# Mutating a nanobody against a CENP-V/GFA domain-containing protein

The target is a CENP-V/GFA domain-containing protein, possibly just one domain of it: MSNIGSCLCHKVKFSVPCEIKTVYHCHCSLCRKQTGTGANAATLVKENQFKWLMGKEYVATYKKETGFTSSFCNRCGSPVPNKINGTNYMWIPLGLLEQPFKPDLKLNFCIESKHDWVVLGDAHKNFAHLPELEEFLKFFE

The starting binder is a nanobody (VHH) of 114 residues: QVQLVESGGGLVQAGGSLRLSCAASGSTLRRYPAGWYRQAPGKQRELVAAIEGPWFKNYADSVKGRFTLSRDNAKNTVYLQMNSLKPEDTAVYYCNVEYDYEYWGQGTQVTVSS

Backbone model:
């Protein structure tokens, strides 16, 4: 089963031909500022389970001096998938996915950094901070 | 108010090591970018190393493999371990934290003699 995603203007499209089992919300300041909302809602998939369908030429990337990167559609501004450097994983913004799906595991990260006006939904696990990257990736294996 | 206290600079022979420390008060380093910049006489300030959260750590190409940036969240302190020092590493090293404003330490001199 293939999950199709697109940006707001539909010029960037991608597919994730695998079951999405784990999703998360991250409330850290990077994620809040990348999205302009209270959290970043995403999943990770292995690079070989990800395919650009169209519009990769519209993908622009901002890179902070710390090494954080944020990819977005340069026509409409939607955050779009981004490879996590040093790993074989792609970051997938859930809001771009066209079809509904039901994950097995729902996680909240960085709830210590959450703004008070954000209402937490139900999740299987809540974490005050992000774990080290290696530990984080284990949730998506 | 964020206040930064730098320490660990000094004079060292080429090939030697120094460890710079930057202790922060008034904010937690866990959530915000922190790092080290340096400025040699007559040159522009340049990034040496920066850290943000547990995942994002970046180094200037000139120091990769020789310098190690680390953070102790319990002590709210960022460290720069400088090994295999070269005369071109001579500079004033500044600690930087980006919270609601950019905060800078006063700088600590590192001098590497041949």

Residues are numbered sequentially along each chain, not by an antibody scheme. All structures and binding effects described here are computed predictions rather than measurements.

The site on the target includes a helical stretch bearing S29, L30, R32 and K33, a strand-and-loop segment from K64 to F68, and a loop and helix running from H129 to F136. At the start, the binder's CDR2 supplies most of the contacts: W55 lies against target L130, L133 and F136, while A50, E52, F56, K57 and N58 gather around target T66. In CDR1, R30 reaches target H129.

Each design mutates the reference, meaning the best binder so far, and is compared with it.

## Design 1: P33→E and E52→I

P33 in CDR1 only grazes target K64 and T66. E52 in CDR2 forms a salt bridge with target K64, hydrogen-bonds to target T66 and touches target L30. With both mutated, the binder is predicted to bind more strongly than the starting sequence.

E33 takes over those same interactions, while I52 packs against target T66, G67 and F68. Moving the carboxylate apparently frees position 52 for hydrophobic packing. The pair is carried forward as the new reference.

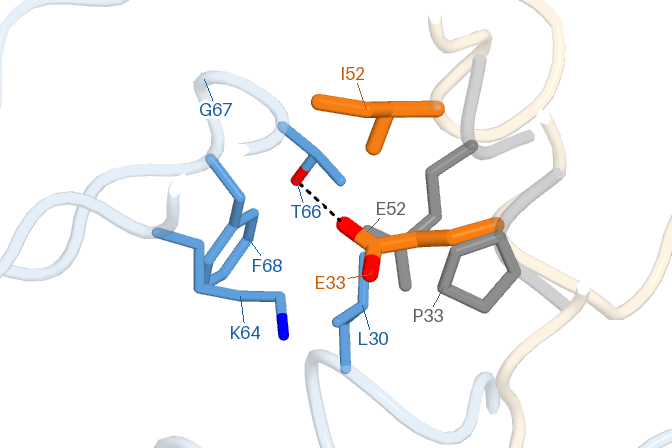
P33→E and E52→I beside target L30, K64, T66, G67 and F68, with old side chains gray, new ones orange and target residues blue. Dashes in these pictures mark polar contacts in a single prediction; a bond that most other predictions lack is treated as absent in the text.

## Design 2: E33→P

This mutation restores proline in place of the glutamate that engages target K64 and T66. The swap is expected to leave a much weaker binder.

No reliable binding pose emerges. With isoleucine at 52, neither position can offer target K64 an acid, which probably explains the loss. E33 stays.

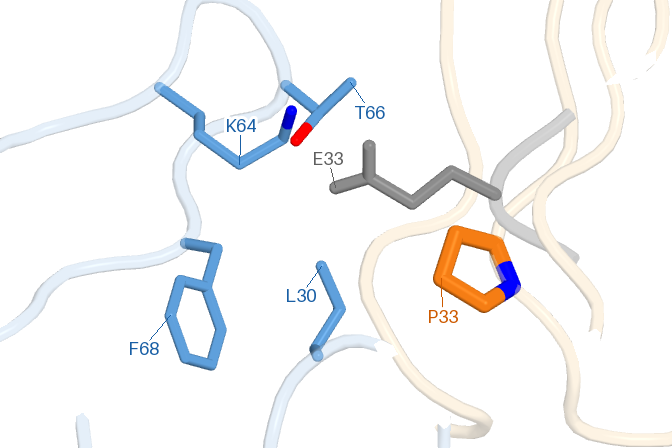
E33→P with target L30, K64, T66 and F68.

## Design 3: D100→G

D100 in CDR3 forms a salt bridge with target R32. With glycine there, the modelled complex seems more loosely bound.

The G100 backbone hydrogen-bonds to target K33, but the salt bridge is gone, and the binder's Y99 loses hold of target S29 and S113. A backbone bond seems a poor substitute for a negative charge beside this basic patch. The reference stands.

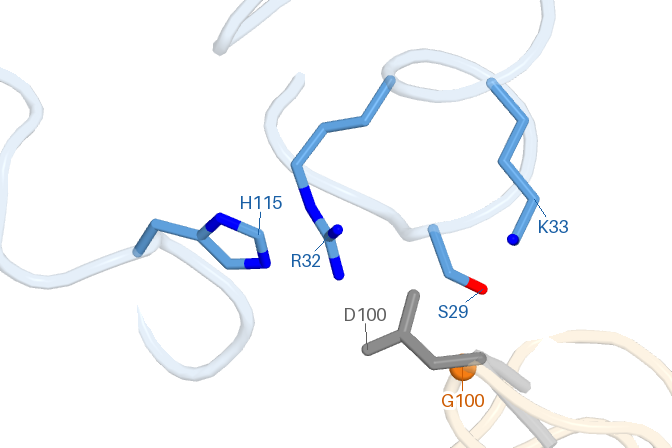
D100→G with target S29, R32, K33 and H115.

## Design 4: N58→D

N58 in CDR2 rests on target T66 and hydrogen-bonds to the backbone of target E65 and T66. The aspartate version is predicted to bind far more weakly than the reference.

The model cannot place it with confidence. Aspartate matches asparagine in size but lacks its hydrogen-bond donor, and it brings negative charge near target E65. Either could be responsible. N58 is kept.

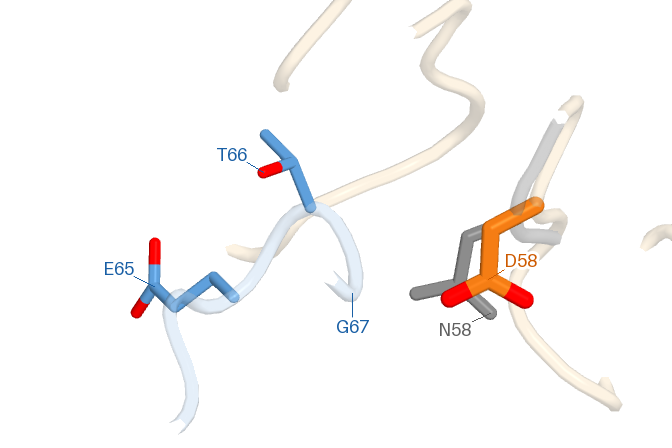
N58→D with target E65, T66 and G67.

## Design 5: T28→I, Y99→F and D100→G

T28 in CDR1 brushes target E112. In CDR3, Y99 touches target S29 and hydrogen-bonds to target R32 and S113, while D100 pairs with target R32. Replacing all three is predicted to give a weaker binder.

I28 finds no lasting partner, and F99 and G100 only skim the target. D100→G is unfavorable on its own, so the other mutations need not be at fault. None is kept.

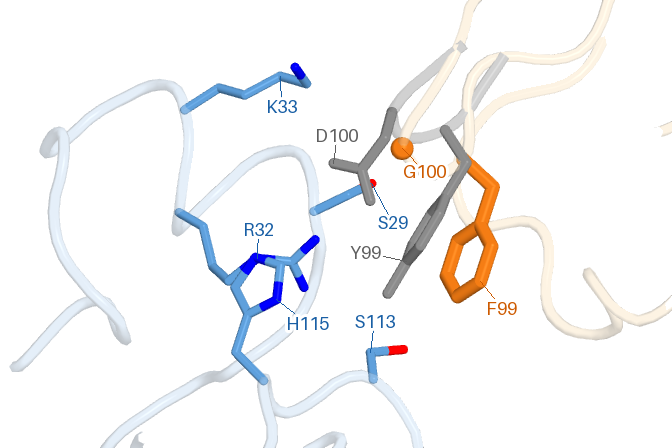
Y99→F and D100→G with target S29, R32, K33, S113 and H115.

## Design 6: R30→G, N58→D and D100→N

R30 packs against and hydrogen-bonds to target H129, N58 holds the target backbone at E65 and T66, and D100 pairs with target R32. With these mutated, the computed complex seems far more loosely bound.

There is no dependable pose to inspect. N58→D alone has the same effect, so this design says little about the other positions. The reference is unchanged.

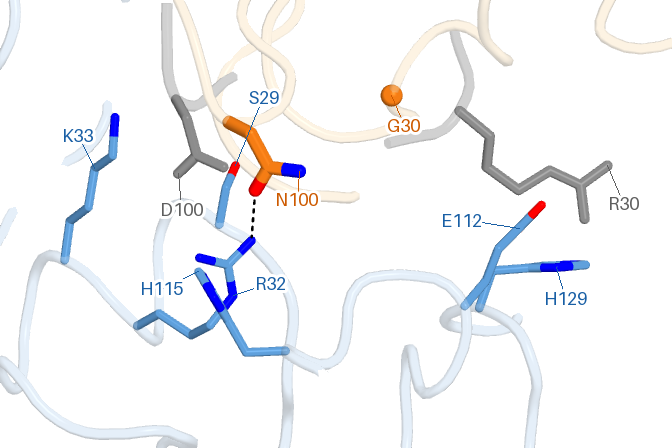
R30→G and D100→N with target S29, R32, K33, E112, H115 and H129.

## Design 7: R31→N, P54→G and Y99→K

R31 in CDR1 lies against target E112, P54 in CDR2 against target L130, and Y99 against target S29, R32 and S113. This triple mutant is predicted to bind about as strongly as the reference.

N31 packs against target C110 and H129 and hydrogen-bonds to the backbone of target L130. G54 and K99 make little contact, although the binder's Y32 gains a hydrogen bond to target S113. Gains and losses may cancel, and the reference stays.

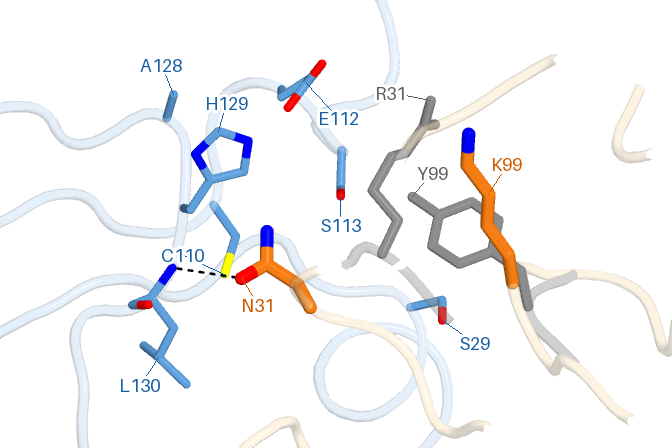
R31→N and Y99→K with target S29, C110, E112, S113, H129 and L130.

## Design 8: P54→G, F56→T and Y99→K

P54 touches target L130, F56 in CDR2 packs against target I84, and Y99 hydrogen-bonds to target R32 and S113. Swapping all three is expected to leave a far weaker binder.

No convincing pose is found. Design 7 tolerates the same mutations at 54 and 99, which casts suspicion on the loss of the F56 ring, though R31→N is also absent here. The design is dropped.

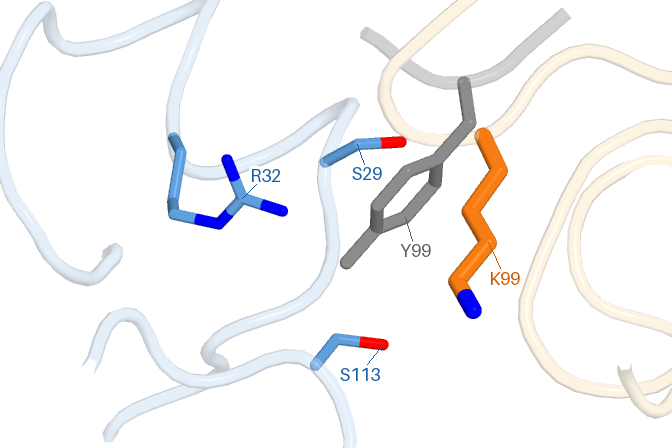
Y99→K with target S29, R32 and S113.

## Design 9: T28→Y, R31→K and D100→N

T28 grazes target E112, R31 packs against it, and D100 pairs with target R32. With these mutations, the predicted complex seems looser.

Y28 remains marginal, and K31 gains a salt bridge with target E112. N100 keeps only a hydrogen bond to target R32, and the binder's Y99 lets go of target S29 and S113. The resemblance to Design 3 suggests that the missing charge at 100 matters. The reference holds.

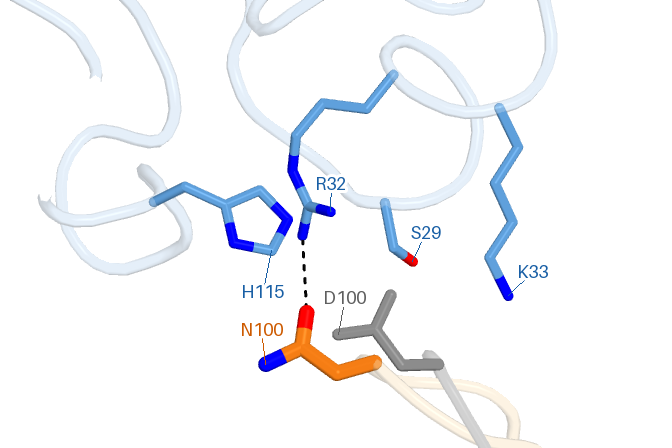
D100→N with target S29, R32, K33 and H115.

## Design 10: R31→D

This mutation reverses the charge of R31, which lies against target E112. The resulting binder is predicted to bind more strongly than the reference.

D31 packs against target C110 and H129 and hydrogen-bonds to that histidine, while the binder's R30 gives up its own hydrogen bond to it. Asparagine settles in the same spot in Design 7, so a short polar side chain seems to fit where arginine and lysine turn toward target E112. This becomes the reference.

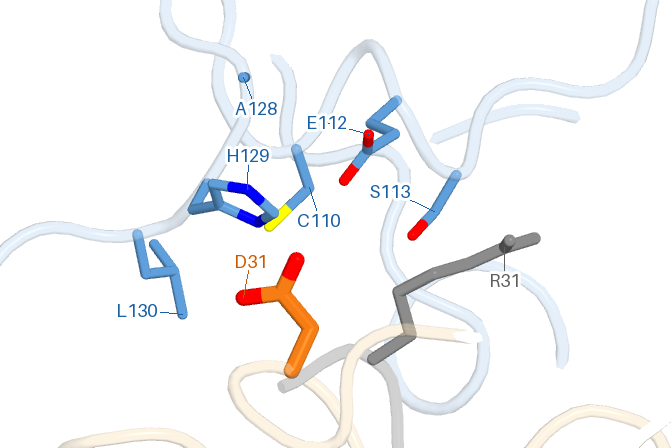
R31→D with target C110, E112, S113, H129 and L130.

## Design 11: P54→L and N58→S

P54 rests on target L130, and N58 packs against target T66 while hydrogen-bonding to its backbone. Exchanging both is predicted to produce a much weaker binder.

L54 touches target E132 instead. S58 keeps the hydrogen bond but loses the packing, and the binder's E33 and I52 also shed contacts. Serine may be too small to support this part of the interface, although the leucine could share the blame. Neither is kept.

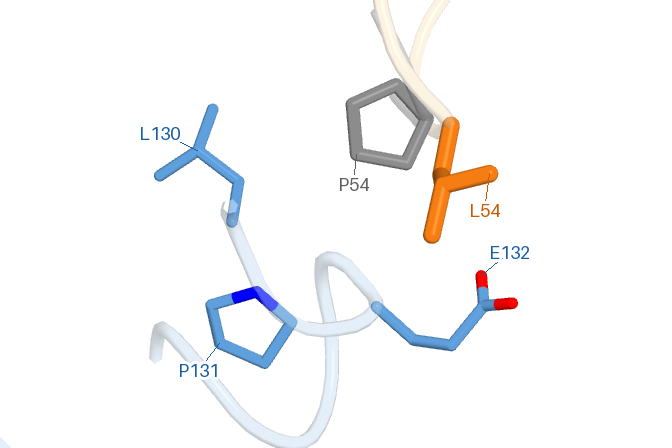
P54→L with target L130, P131 and E132.

## Design 12: P54→L and F56→L

P54 contacts target L130, and F56 now contacts target L133. With leucine at both positions, the modelled complex seems more loosely bound.

L54 still reaches target L130, but L56 lies against polar target N85 instead of L133, so lost hydrophobic packing is a plausible cause. The drop is milder than in Design 11, hinting that N58→S is costly there. The reference remains.

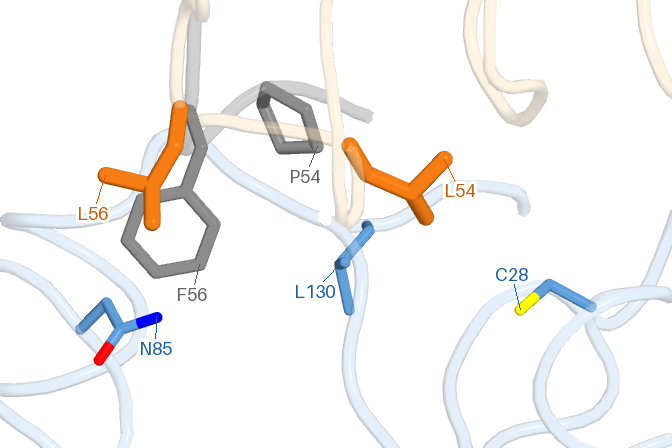
P54→L and F56→L with target C28, N85 and L130, the old binder laid onto the new pose.

## Design 13: A50→Y

A50 in CDR2 sets its methyl group against target T66. The tyrosine version is predicted to bind more weakly than the reference.

Y50 still touches target T66, and framework L47 joins it, but the binder's I52 loses that contact. The large ring probably crowds an already well-surrounded threonine. Alanine stays.

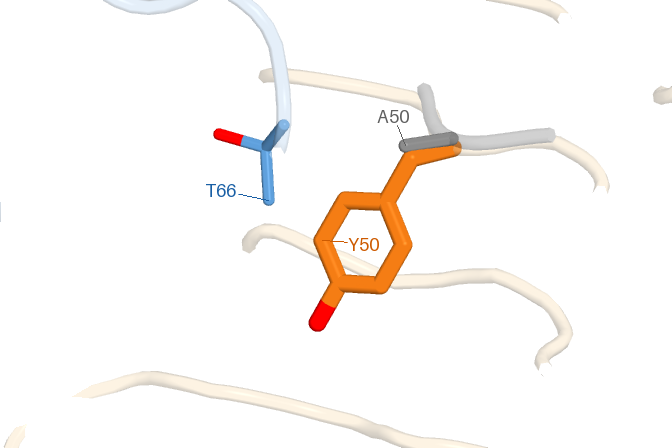
A50→Y with target T66.

## Design 14: R30→K and Y99→V

R30 packs against target H129 and hydrogen-bonds to the backbone of target L130. Y99 by now only brushes target S29 and K33. Swapping in lysine and valine is expected to leave a roughly equal binder.

K30 preserves the histidine packing, and the V99 backbone hydrogen-bonds to target S29. Neither original side chain appears essential. The reference is retained.

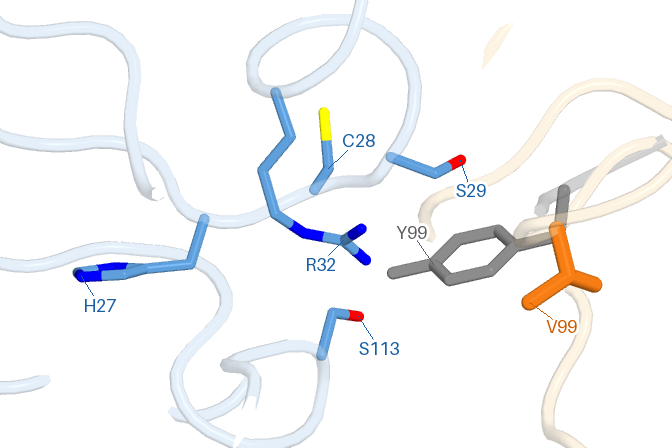
Y99→V with target H27, C28, S29, R32 and S113.

## Design 15: F56→L, Y99→Q and D100→L

F56 packs against target L133, Y99 skims target S29 and K33, and D100 pairs with target R32. With all three replaced, the computed complex seems much more loosely bound.

No pose can be trusted. Since position 99 tolerates other substitutions, losing the ring at 56 and the acid at 100 is the likelier cause. The design is set aside.

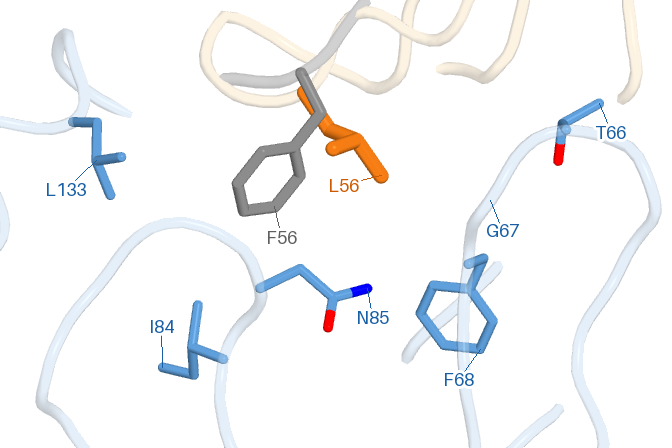
F56→L with target T66, G67, F68, I84, N85 and L133.

## Design 16: G53→F, P54→G and Y99→K

G53 in CDR2 has no lasting contact with the target, P54 touches target L130, and Y99 grazes target S29 and K33. This combination is predicted to bind more strongly than the reference.

F53 nestles among target C28, L30, F68 and L130, while G54 and K99 hardly touch the target. The binder's F56 also reaches target I84. Filling that hydrophobic patch is the likeliest source of the gain, perhaps helped by glycine's flexibility, but F53 is never tested alone. All three mutations enter the new reference.

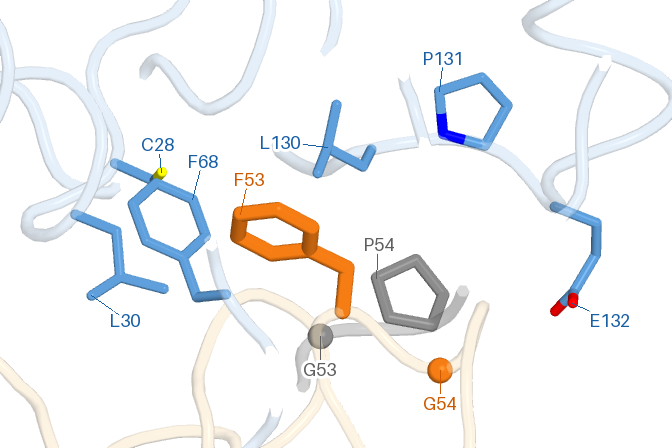
G53→F and P54→G with target C28, L30, F68, L130, P131 and E132.

## Design 17: T28→V

T28 now lies against target H129. Valine in its place is expected to give a binder about as good as the reference.

V28 makes the same contact with a similar shape, suggesting that the threonine hydroxyl adds little. The reference keeps T28.

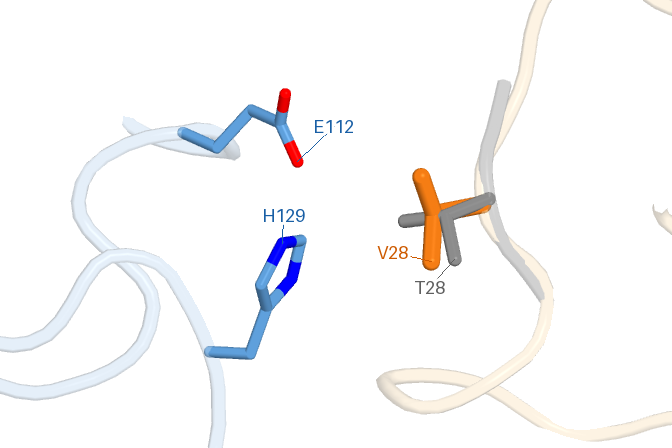
T28→V with target E112 and H129.

## Design 18: R30→L, F53→V and F56→L

R30 touches target H129, F53 fills the patch around target F68, and F56 packs against target I84 and L133. With these mutations, the predicted complex seems less tightly bound.

The binder's L30 keeps the histidine contact. V53 reaches target L30 and L130 but no longer C28 or F68, and L56 only brushes target N85. The smaller side chains probably underfill the hydrophobic surface. The reference stands.

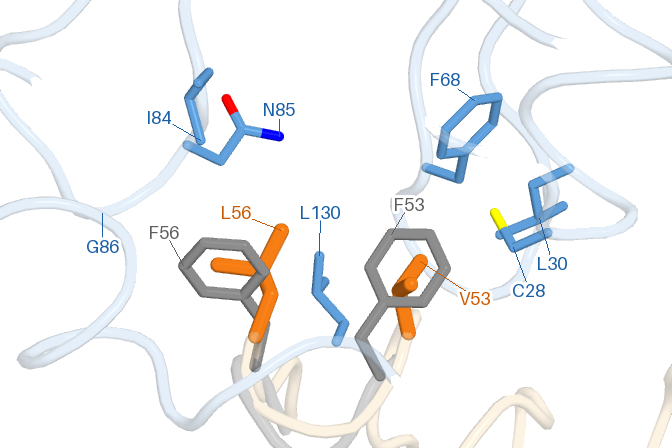
F53→V and F56→L with target C28, L30, F68, I84, N85 and L130.

## What the target wants

The best binder overall is Design 16: QVQLVESGGGLVQAGGSLRLSCAASGSTLRDYEAGWYRQAPGKQRELVAAIIFGWFKNYADSVKGRFTLSRDNAKNTVYLQMNSLKPEDTAVYYCNVEKDYEYWGQGTQVTVSS

It carries R31→D, P33→E, E52→I, G53→F, P54→G and Y99→K. It is predicted to bind far more strongly than the starting nanobody, with moderate confidence in the modelled interface.

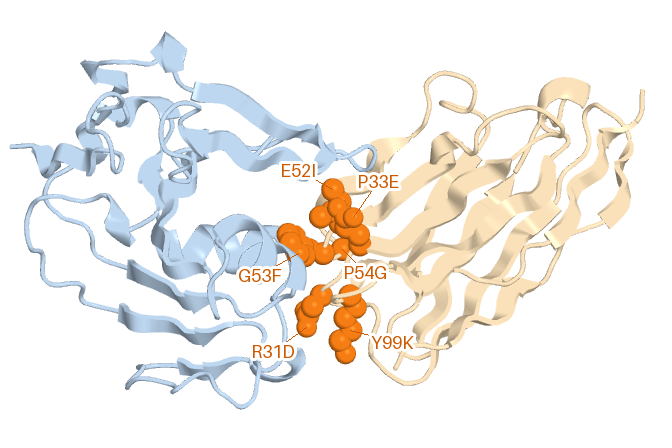
The final complex, with the target pale blue, the binder pale orange and side chains that differ from the start as orange spheres.

The predictions favor a hydrophobic CDR2 surrounded by well-placed polar groups. Binder I52 and F53 cover target F68 and its surroundings, while W55, never mutated, and F56 cover the region around target L130, L133 and I84. Large aromatic rings appear preferable at 53 and 56, although that evidence comes from combined mutations.

The favored polar residues are E33 for target K64 and T66, D100 for target R32, a short acid at 31 for target H129, and N58 for the target backbone at T66. Binder positions 28, 30 and 99 appear more forgiving, and 54 accepts glycine.

The models argue against removing the acid at 33 or 100, putting aspartate and possibly serine at 58, crowding position 50 with a bulky ring, or shrinking the aromatic side chains of CDR2.